The starting design is a nanobody of 126 residues directed at a LAGLIDADG homing endonuclease from Coccomyxa viridis. Every structure and every effect on binding described here is predicted by computation rather than measured.

Target sequence: MGRYQHKMDSEDIVDKLRYVAGFFDIAGDARIEKGTRLLVSIDRPLASRPNLMRIKEMFGGLVLPSTRGWCVWKVYDDDAIRFVRFIKPHTRIKRRQLEAAEGFSMPASDIRLRRAA

Starting design: QVQLVESGGGPVEAGGSLRLSCAASGRMILPYAMAWFRQAPGKEREFLSVLRWEDGSTSIADSVKGRFTMSRDPAKITVYLQMNGLKPEDTAVYYCAATYSVFVTDFSDPDEYDDWGQGTQVTVSS

In silico complex, binder last:
């Protein structure tokens, strides 16, 4: 277990969000699958599976094995959007990716009203 | 399945204070927002306060502003309602609710909430 694991166990929710945002900045991805579904994922070596399980406990989704001794945490749609909203303020590297994901998923009705003016 | 559980209700004299708590009975993912409502006999369920989980910000209904304050536990998915200056018209069953939808446009609408508690009775005597 790394020091990140210990930190998550003992800290308040805002500190946990900051910690998860660090994982996302290093290894996260937010993309629109086939133009219709938001997918958020974090890929880590199998030794980091406990950290991904804690992310699943906070945000839902699935932790699955992947290729080459790795595992992935994945979340789709509304759960992915909620993840994006929660961690975006705490990201430093991938904030633009999260802003783009949020823009696709959230403000369709607001965009329509503004554009119609 | 998540069951929200309210506690801290009971009888109190007018002018008194109570602190209500709401926590999950089991494992719960982070909700988008949690709220307090109340329902007096023969009345519609009334919105009191909402806390947004992303930043901890709160909004409170005008009818209780200055008397009621909502807060959260820093480490657990638990919210509180501090009620001061209680009046007989505050007598009601108090409910906690949670929503997971980031598309909520009206936090005062009970239909926006996914999980509810069974409620805790507050009775304010003269």

Residues are numbered sequentially along each chain, not by an antibody scheme. The binder sits on a mostly helical face of the target. In CDR1, I29 lies against the target's M58 and F59, while L30 contacts I13, F59 and F86 and makes hydrogen bonds involving the backbone with M58 and R82. From the same loop, R27 forms a salt bridge with the target's E57, and Y32 hydrogen-bonds to R85.

In CDR2, W53 covers the target's I13 and F86, and E54 touches F86 and pairs with R85. In CDR3, Y100 meets the target's R82, while V102 and F103 reach I81 and M106. Framework residues P74 and A75 rest beside the target's D12. Each mutant is built on the best design so far, called the reference, and compared with it.

## Mutant 1: I29L, E54D and S101N

With I29L, E54D and S101N introduced, the predicted affinity of the binder for the target rises sharply. In CDR1, L29 keeps the isoleucine's contacts with the target's M58 and F59 and also reaches G60. In CDR2, the shorter D54 stays against F86 but gives up the salt bridge to R85. Position 101, in CDR3, has no lasting contact with the target as either serine or asparagine.

Nearby, the binder's V102 gains contact and a backbone hydrogen bond with R85, while Y100 loses its backbone hydrogen bond to R82. Since the mutations arrive together, none can be credited individually. All three are carried forward as the new reference.

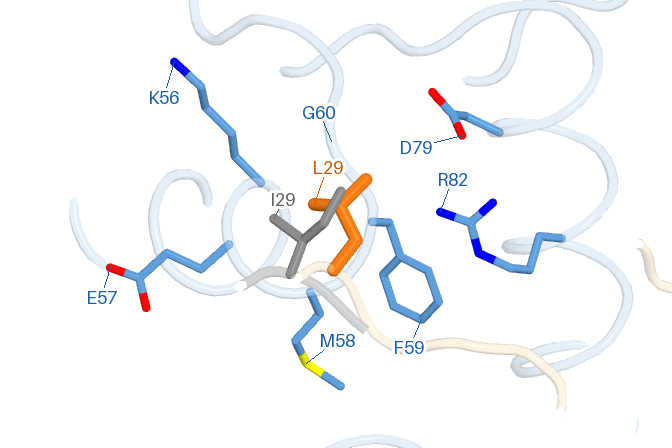
Close-up of I29L near the target's M58, F59 and G60, with the old side chain in gray, the new one in orange and target residues in blue. These views use one predicted model apiece and draw its polar contacts as dashes; the discussion ignores those that don't recur across predictions.

## Mutant 2: D54L

Scored against the reference, the D54L variant is predicted to bind less well. The leucine keeps this CDR2 position's contact with the target's F86 and adds one with R85, but the binder's L30 loses touch with I13. A negative charge may suit the neighbourhood of R85 better than a hydrocarbon does, even without a direct salt bridge. D54 stays.

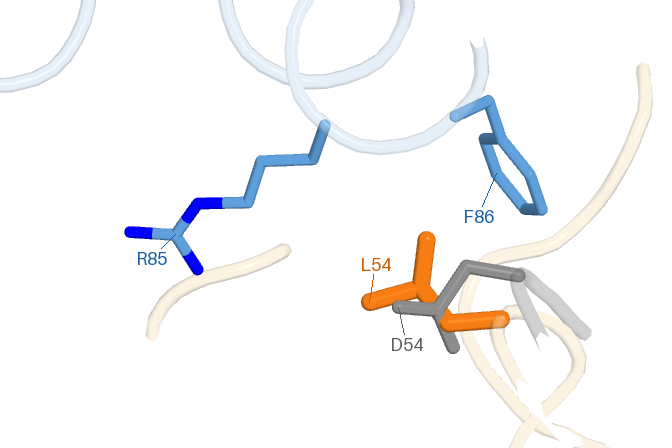
Close-up of D54L with the target's R85 and F86.

## Mutant 3: Y100D

From what the model says, Y100D likely diminishes binding. The CDR3 tyrosine lies against the target's R82, whereas the aspartate only grazes it, despite the complementary charge. In CDR1, L29 loses G60, and L30 loses both its side-chain contact and its backbone hydrogen bond with M58.

New contacts appear, from the binder's Y32 to F86, D54 to H90 and R72 to D12, but they do not appear to compensate. The ring may help hold the binder in the position that seats CDR1. Y100 is retained.

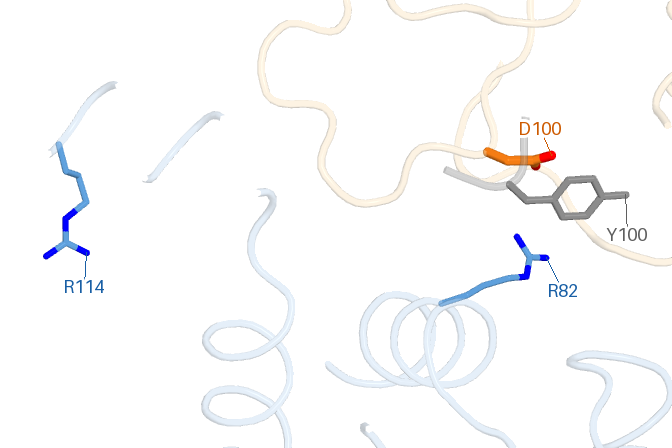
Close-up of Y100D with the target's R82 and R114.

## Mutant 4: Y100F

With Y100F introduced, the computed affinity holds about steady. Phenylalanine rests against the target's R82 as tyrosine does, which suggests that the ring matters here and the hydroxyl is dispensable. Elsewhere, the binder's L30 loses F59, Y32 gains F86, and framework R72 picks up V14 and a salt bridge with D12. The reference is unchanged.

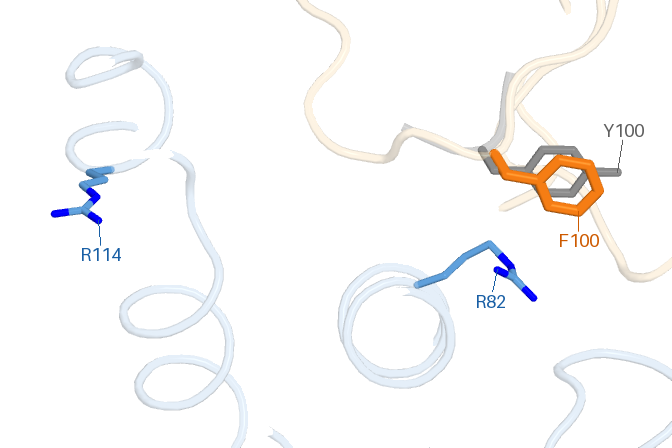
Close-up of Y100F with the target's R82 and R114.

## Mutant 5: L29P

Set against the reference, the L29P variant is predicted to bind far more weakly. Leucine fits against the target's M58, F59 and G60, but proline only brushes E57, M58, G60 and R82. The binder's neighbouring L30 also loses its side-chain contact with M58, while F103 gains one with S105. Proline has little reach and restricts the backbone, so it probably both leaves this hydrophobic patch uncovered and disturbs CDR1. L29 stays.

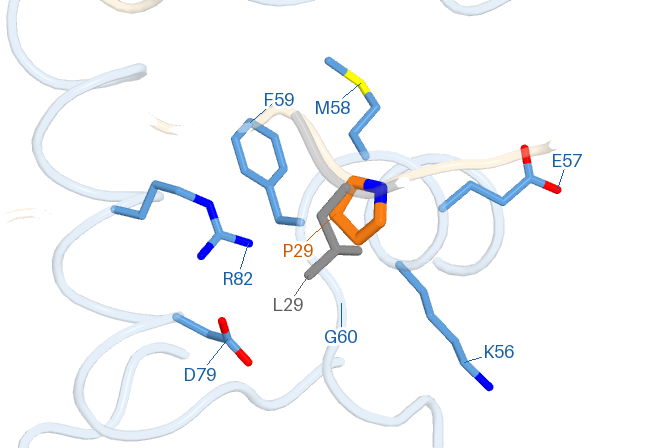
Close-up of L29P near the target's M58, F59, G60 and R82.

## Mutant 6: L29M

According to the model, L29M likely has little effect on binding. Methionine covers the same target residues as leucine, M58, F59 and G60, and the binder's F103 again reaches S105. The patch seems to accept a hydrophobic side chain of roughly this size, whether branched or not. The reference keeps leucine.

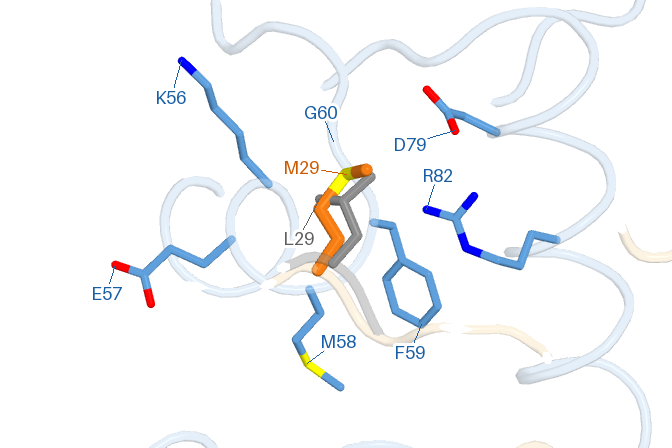
Close-up of L29M near the target's M58, F59 and G60.

## Mutant 7: W53M

With W53M introduced, the predicted affinity rises. The CDR2 tryptophan touches the target's I13 and F86, while methionine touches only F86. The binder's F103 gains S105, but it also does so in both L29P and L29M, neither of which improves the prediction. The contacts therefore do not explain the gain, though a slimmer, flexible side chain may fit more easily beside F86. W53M joins the reference.

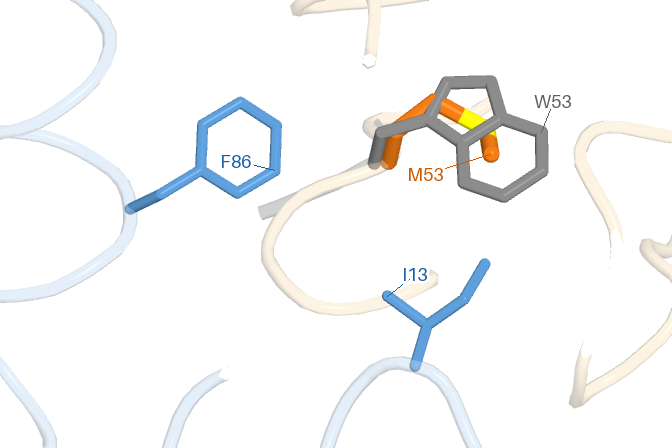
Close-up of W53M with the target's I13 and F86.

## Mutant 8: Y100D alongside M53

The Y100D variant is now scored against the reference that carries M53, and its predicted binding is much worse. The tyrosine's contact with the target's R82 disappears, and the aspartate finds no stable partner. CDR1 again suffers: L29 slips from F59 and G60 toward R82, and R27 loses its salt bridge with E57. The binder's Y32 and D54 once more gain F86 and H90, respectively.

Seeing CDR1 lose contacts in both backgrounds strengthens the inference that the ring at position 100 supports the wider interface. The mutation is dropped.

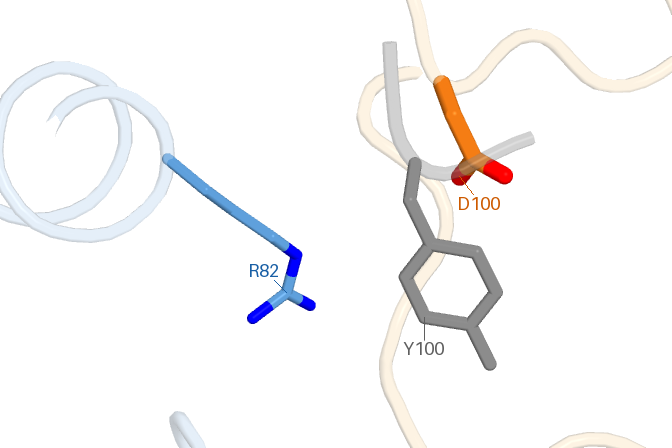
Close-up of Y100D with the target's R82.

## Mutant 9: L30I

The model indicates that L30I likely leaves binding about the same. Isoleucine keeps the leucine's contacts with the target's I13, M58, F59 and F86, along with the hydrogen bonds to M58 and R82. This hydrophobic cluster apparently accommodates either isomer, and the swap leaves the bonding groups of the CDR1 backbone available. L30 remains.

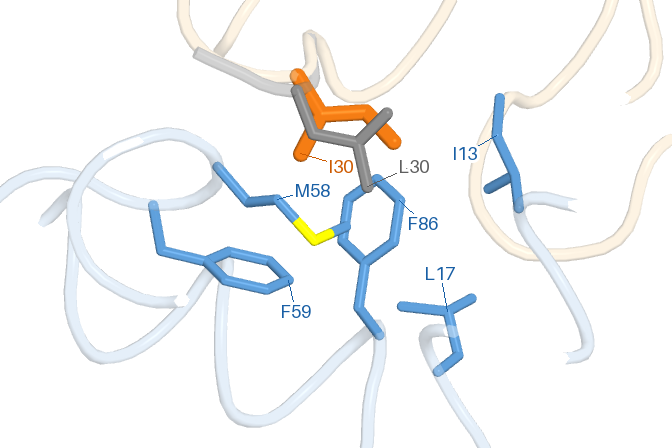
Close-up of L30I among the target's I13, L17, M58, F59 and F86.

## Mutant 10: Y32W

With Y32W introduced, the modelled affinity goes up. In the reference, this CDR1 tyrosine lies against the target's R85 alone, whereas tryptophan spans both R85 and F86. A broad aromatic face is well suited to lying along an arginine while also meeting a phenylalanine, and that extra coverage plausibly accounts for the gain. Y32W is carried forward.

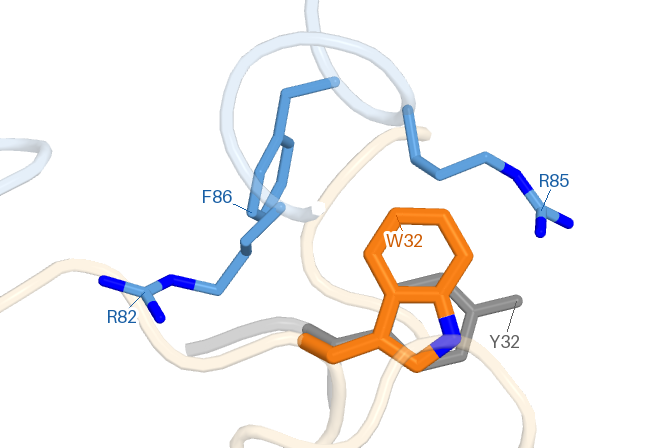
Close-up of Y32W with the target's R82, R85 and F86.

## Mutant 11: L29I

Compared with the reference, the L29I variant is predicted to bind about equally well. Restoring the starting residue keeps the target's M58 and F59 covered but gives up G60. The binder's L30 also loses F59 and its backbone hydrogen bond to R82, and A75 loses E11.

These losses carry no clear cost, so at least in this background the G60 contact looks optional. The result also suggests that I29L alone does not explain the large predicted gain of the first mutant. The reference keeps L29.

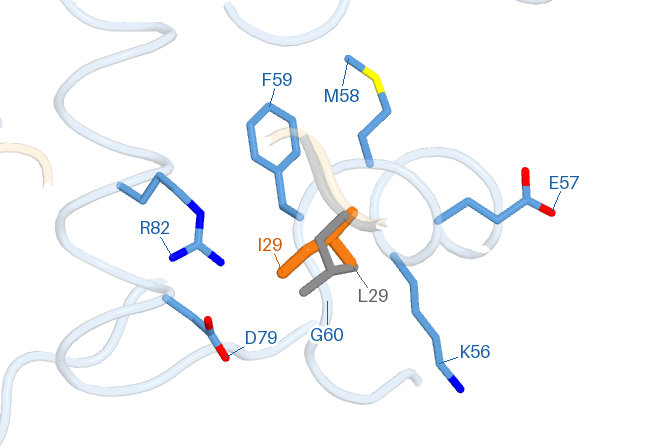
Close-up of L29I near the target's M58, F59 and G60.

## Mutant 12: F103Y

From what the model says, F103Y likely makes little difference to binding. The CDR3 phenylalanine contacts the target's I81, S105, M106 and P107. Tyrosine keeps M106 and exchanges the rest of that nonpolar contact for a hydrogen bond to the backbone of S105. The trade appears roughly even, and F103 is retained.

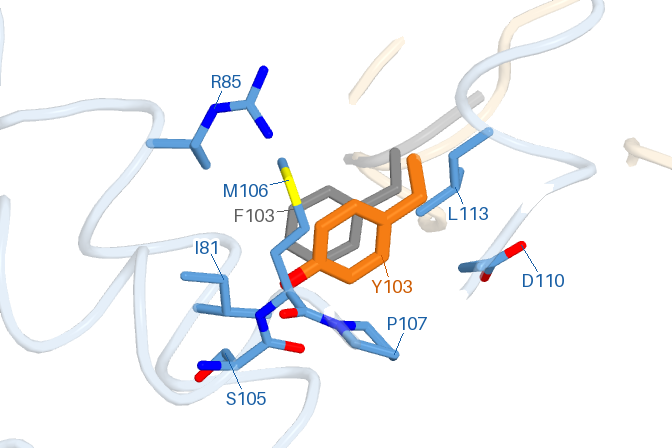
Close-up of F103Y near the target's I81, S105, M106 and P107.

## Mutant 13: L30P, P31Q and Y100F

With L30P, P31Q and Y100F introduced, the predicted affinity falls steeply. The model cannot place this binder reliably, so no new contacts can be described. In the reference, L30 sits among the target's I13, M58, F59 and F86, P31 skims F86, and Y100 lies against R82.

Y100F alone is about neutral in an earlier background, which casts suspicion on the CDR1 mutations. Proline at position 30 removes both the leucine side chain and the backbone NH, while glutamine at 31 frees a constrained backbone. Their effects cannot be separated, and none of the three mutations is kept.

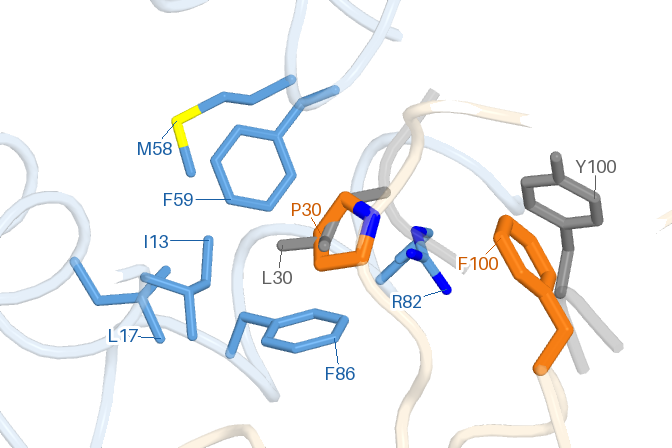
Close-up of L30P and Y100F with the target's I13, M58, F59, R82 and F86.

## Mutant 14: W32M

Scored against the reference, the W32M variant is expected to bind more weakly. Methionine still touches the target's F86 but trades R85 for R82, and the binder's F103 loses P107. Contact with F86 thus seems insufficient by itself, and tryptophan's advantage probably lies in covering R85 at the same time. W32 stays.

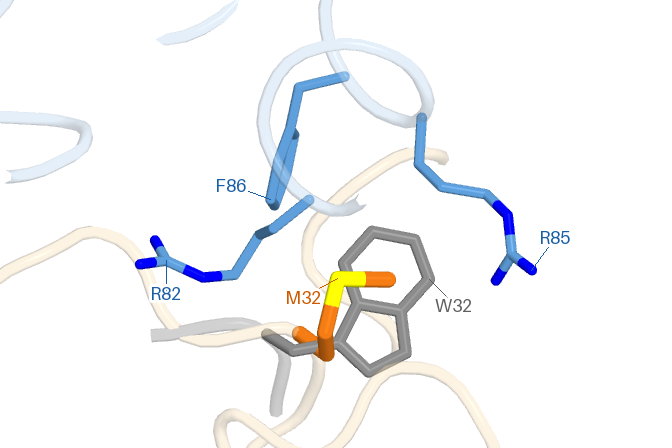
Close-up of W32M with the target's R82, R85 and F86.

## Mutant 15: P31R

The model suggests that P31R likely diminishes binding greatly. Both proline and arginine make only glancing contact with the target's F86, and the one loss elsewhere is between the binder's L29 and M58. Direct contacts explain little of so large a drop. Proline may hold CDR1 in shape, or the added positive charge may be unwelcome on a face that presents R82 and R85. P31 is retained.

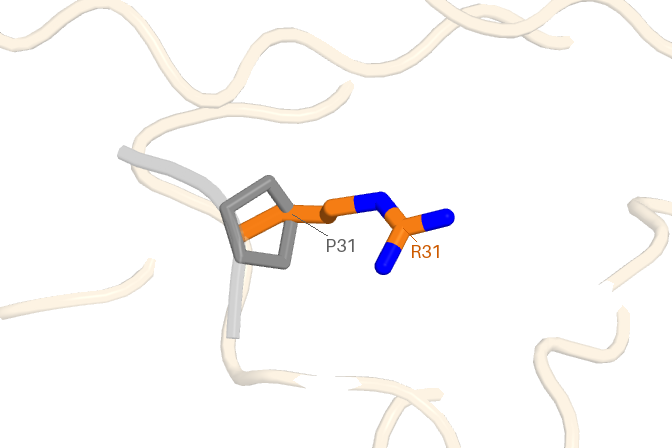
Close-up of P31R, with no target residue near enough to be drawn.

## The final design and what the target wants

The best design is mutant 10, which carries I29L, Y32W, W53M, E54D and S101N. It is predicted to bind far better than the starting design, and its interface is modelled with confidence.

Final design: QVQLVESGGGPVEAGGSLRLSCAASGRMLLPWAMAWFRQAPGKEREFLSVLRMDDGSTSIADSVKGRFTMSRDPAKITVYLQMNGLKPEDTAVYYCAATYNVFVTDFSDPDEYDDWGQGTQVTVSS

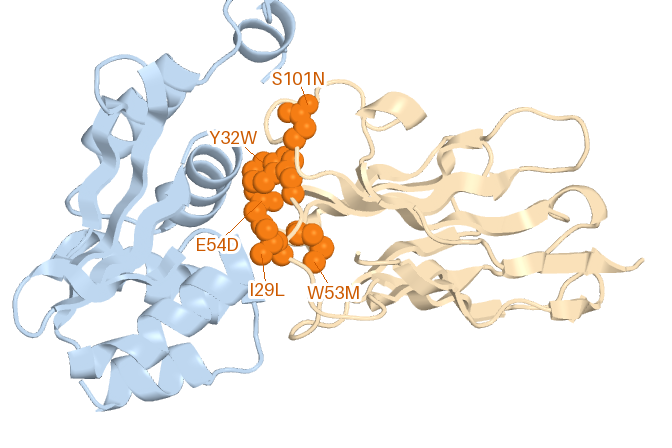
The whole final complex, with the target in pale blue, the binder in pale orange and the side chains that differ from the start as orange spheres.

The predictions favor a binder whose CDR1 covers the hydrophobic patch formed by the target's I13, M58, F59 and F86. Binder position 29 takes leucine, methionine or isoleucine, and position 30 takes leucine or isoleucine, with its backbone hydrogen-bonded to M58. Proline is favored at 31, probably for loop shape, and tryptophan at 32, where it spans the target's R85 and F86. In CDR2, beside F86, methionine is preferred to tryptophan at 53 and aspartate to leucine at 54.

In CDR3, the predictions favor an aromatic ring at 100 against the target's R82, and accept phenylalanine or tyrosine at 103 against M106. The binder's V102 contacts I81, R82 and R85, and framework R72, P74 and A75 meet the target around E11 and I13, though none of these positions is varied.

The changes to avoid are proline at 29, arginine at 31, methionine in place of tryptophan at 32, leucine at 54, aspartate at 100, and the combination that replaces L30 with proline and P31 with glutamine. Although the target displays arginines, the predictions favor meeting them with aromatic faces at 32 and 100, and an acid at 100 is no substitute for the ring.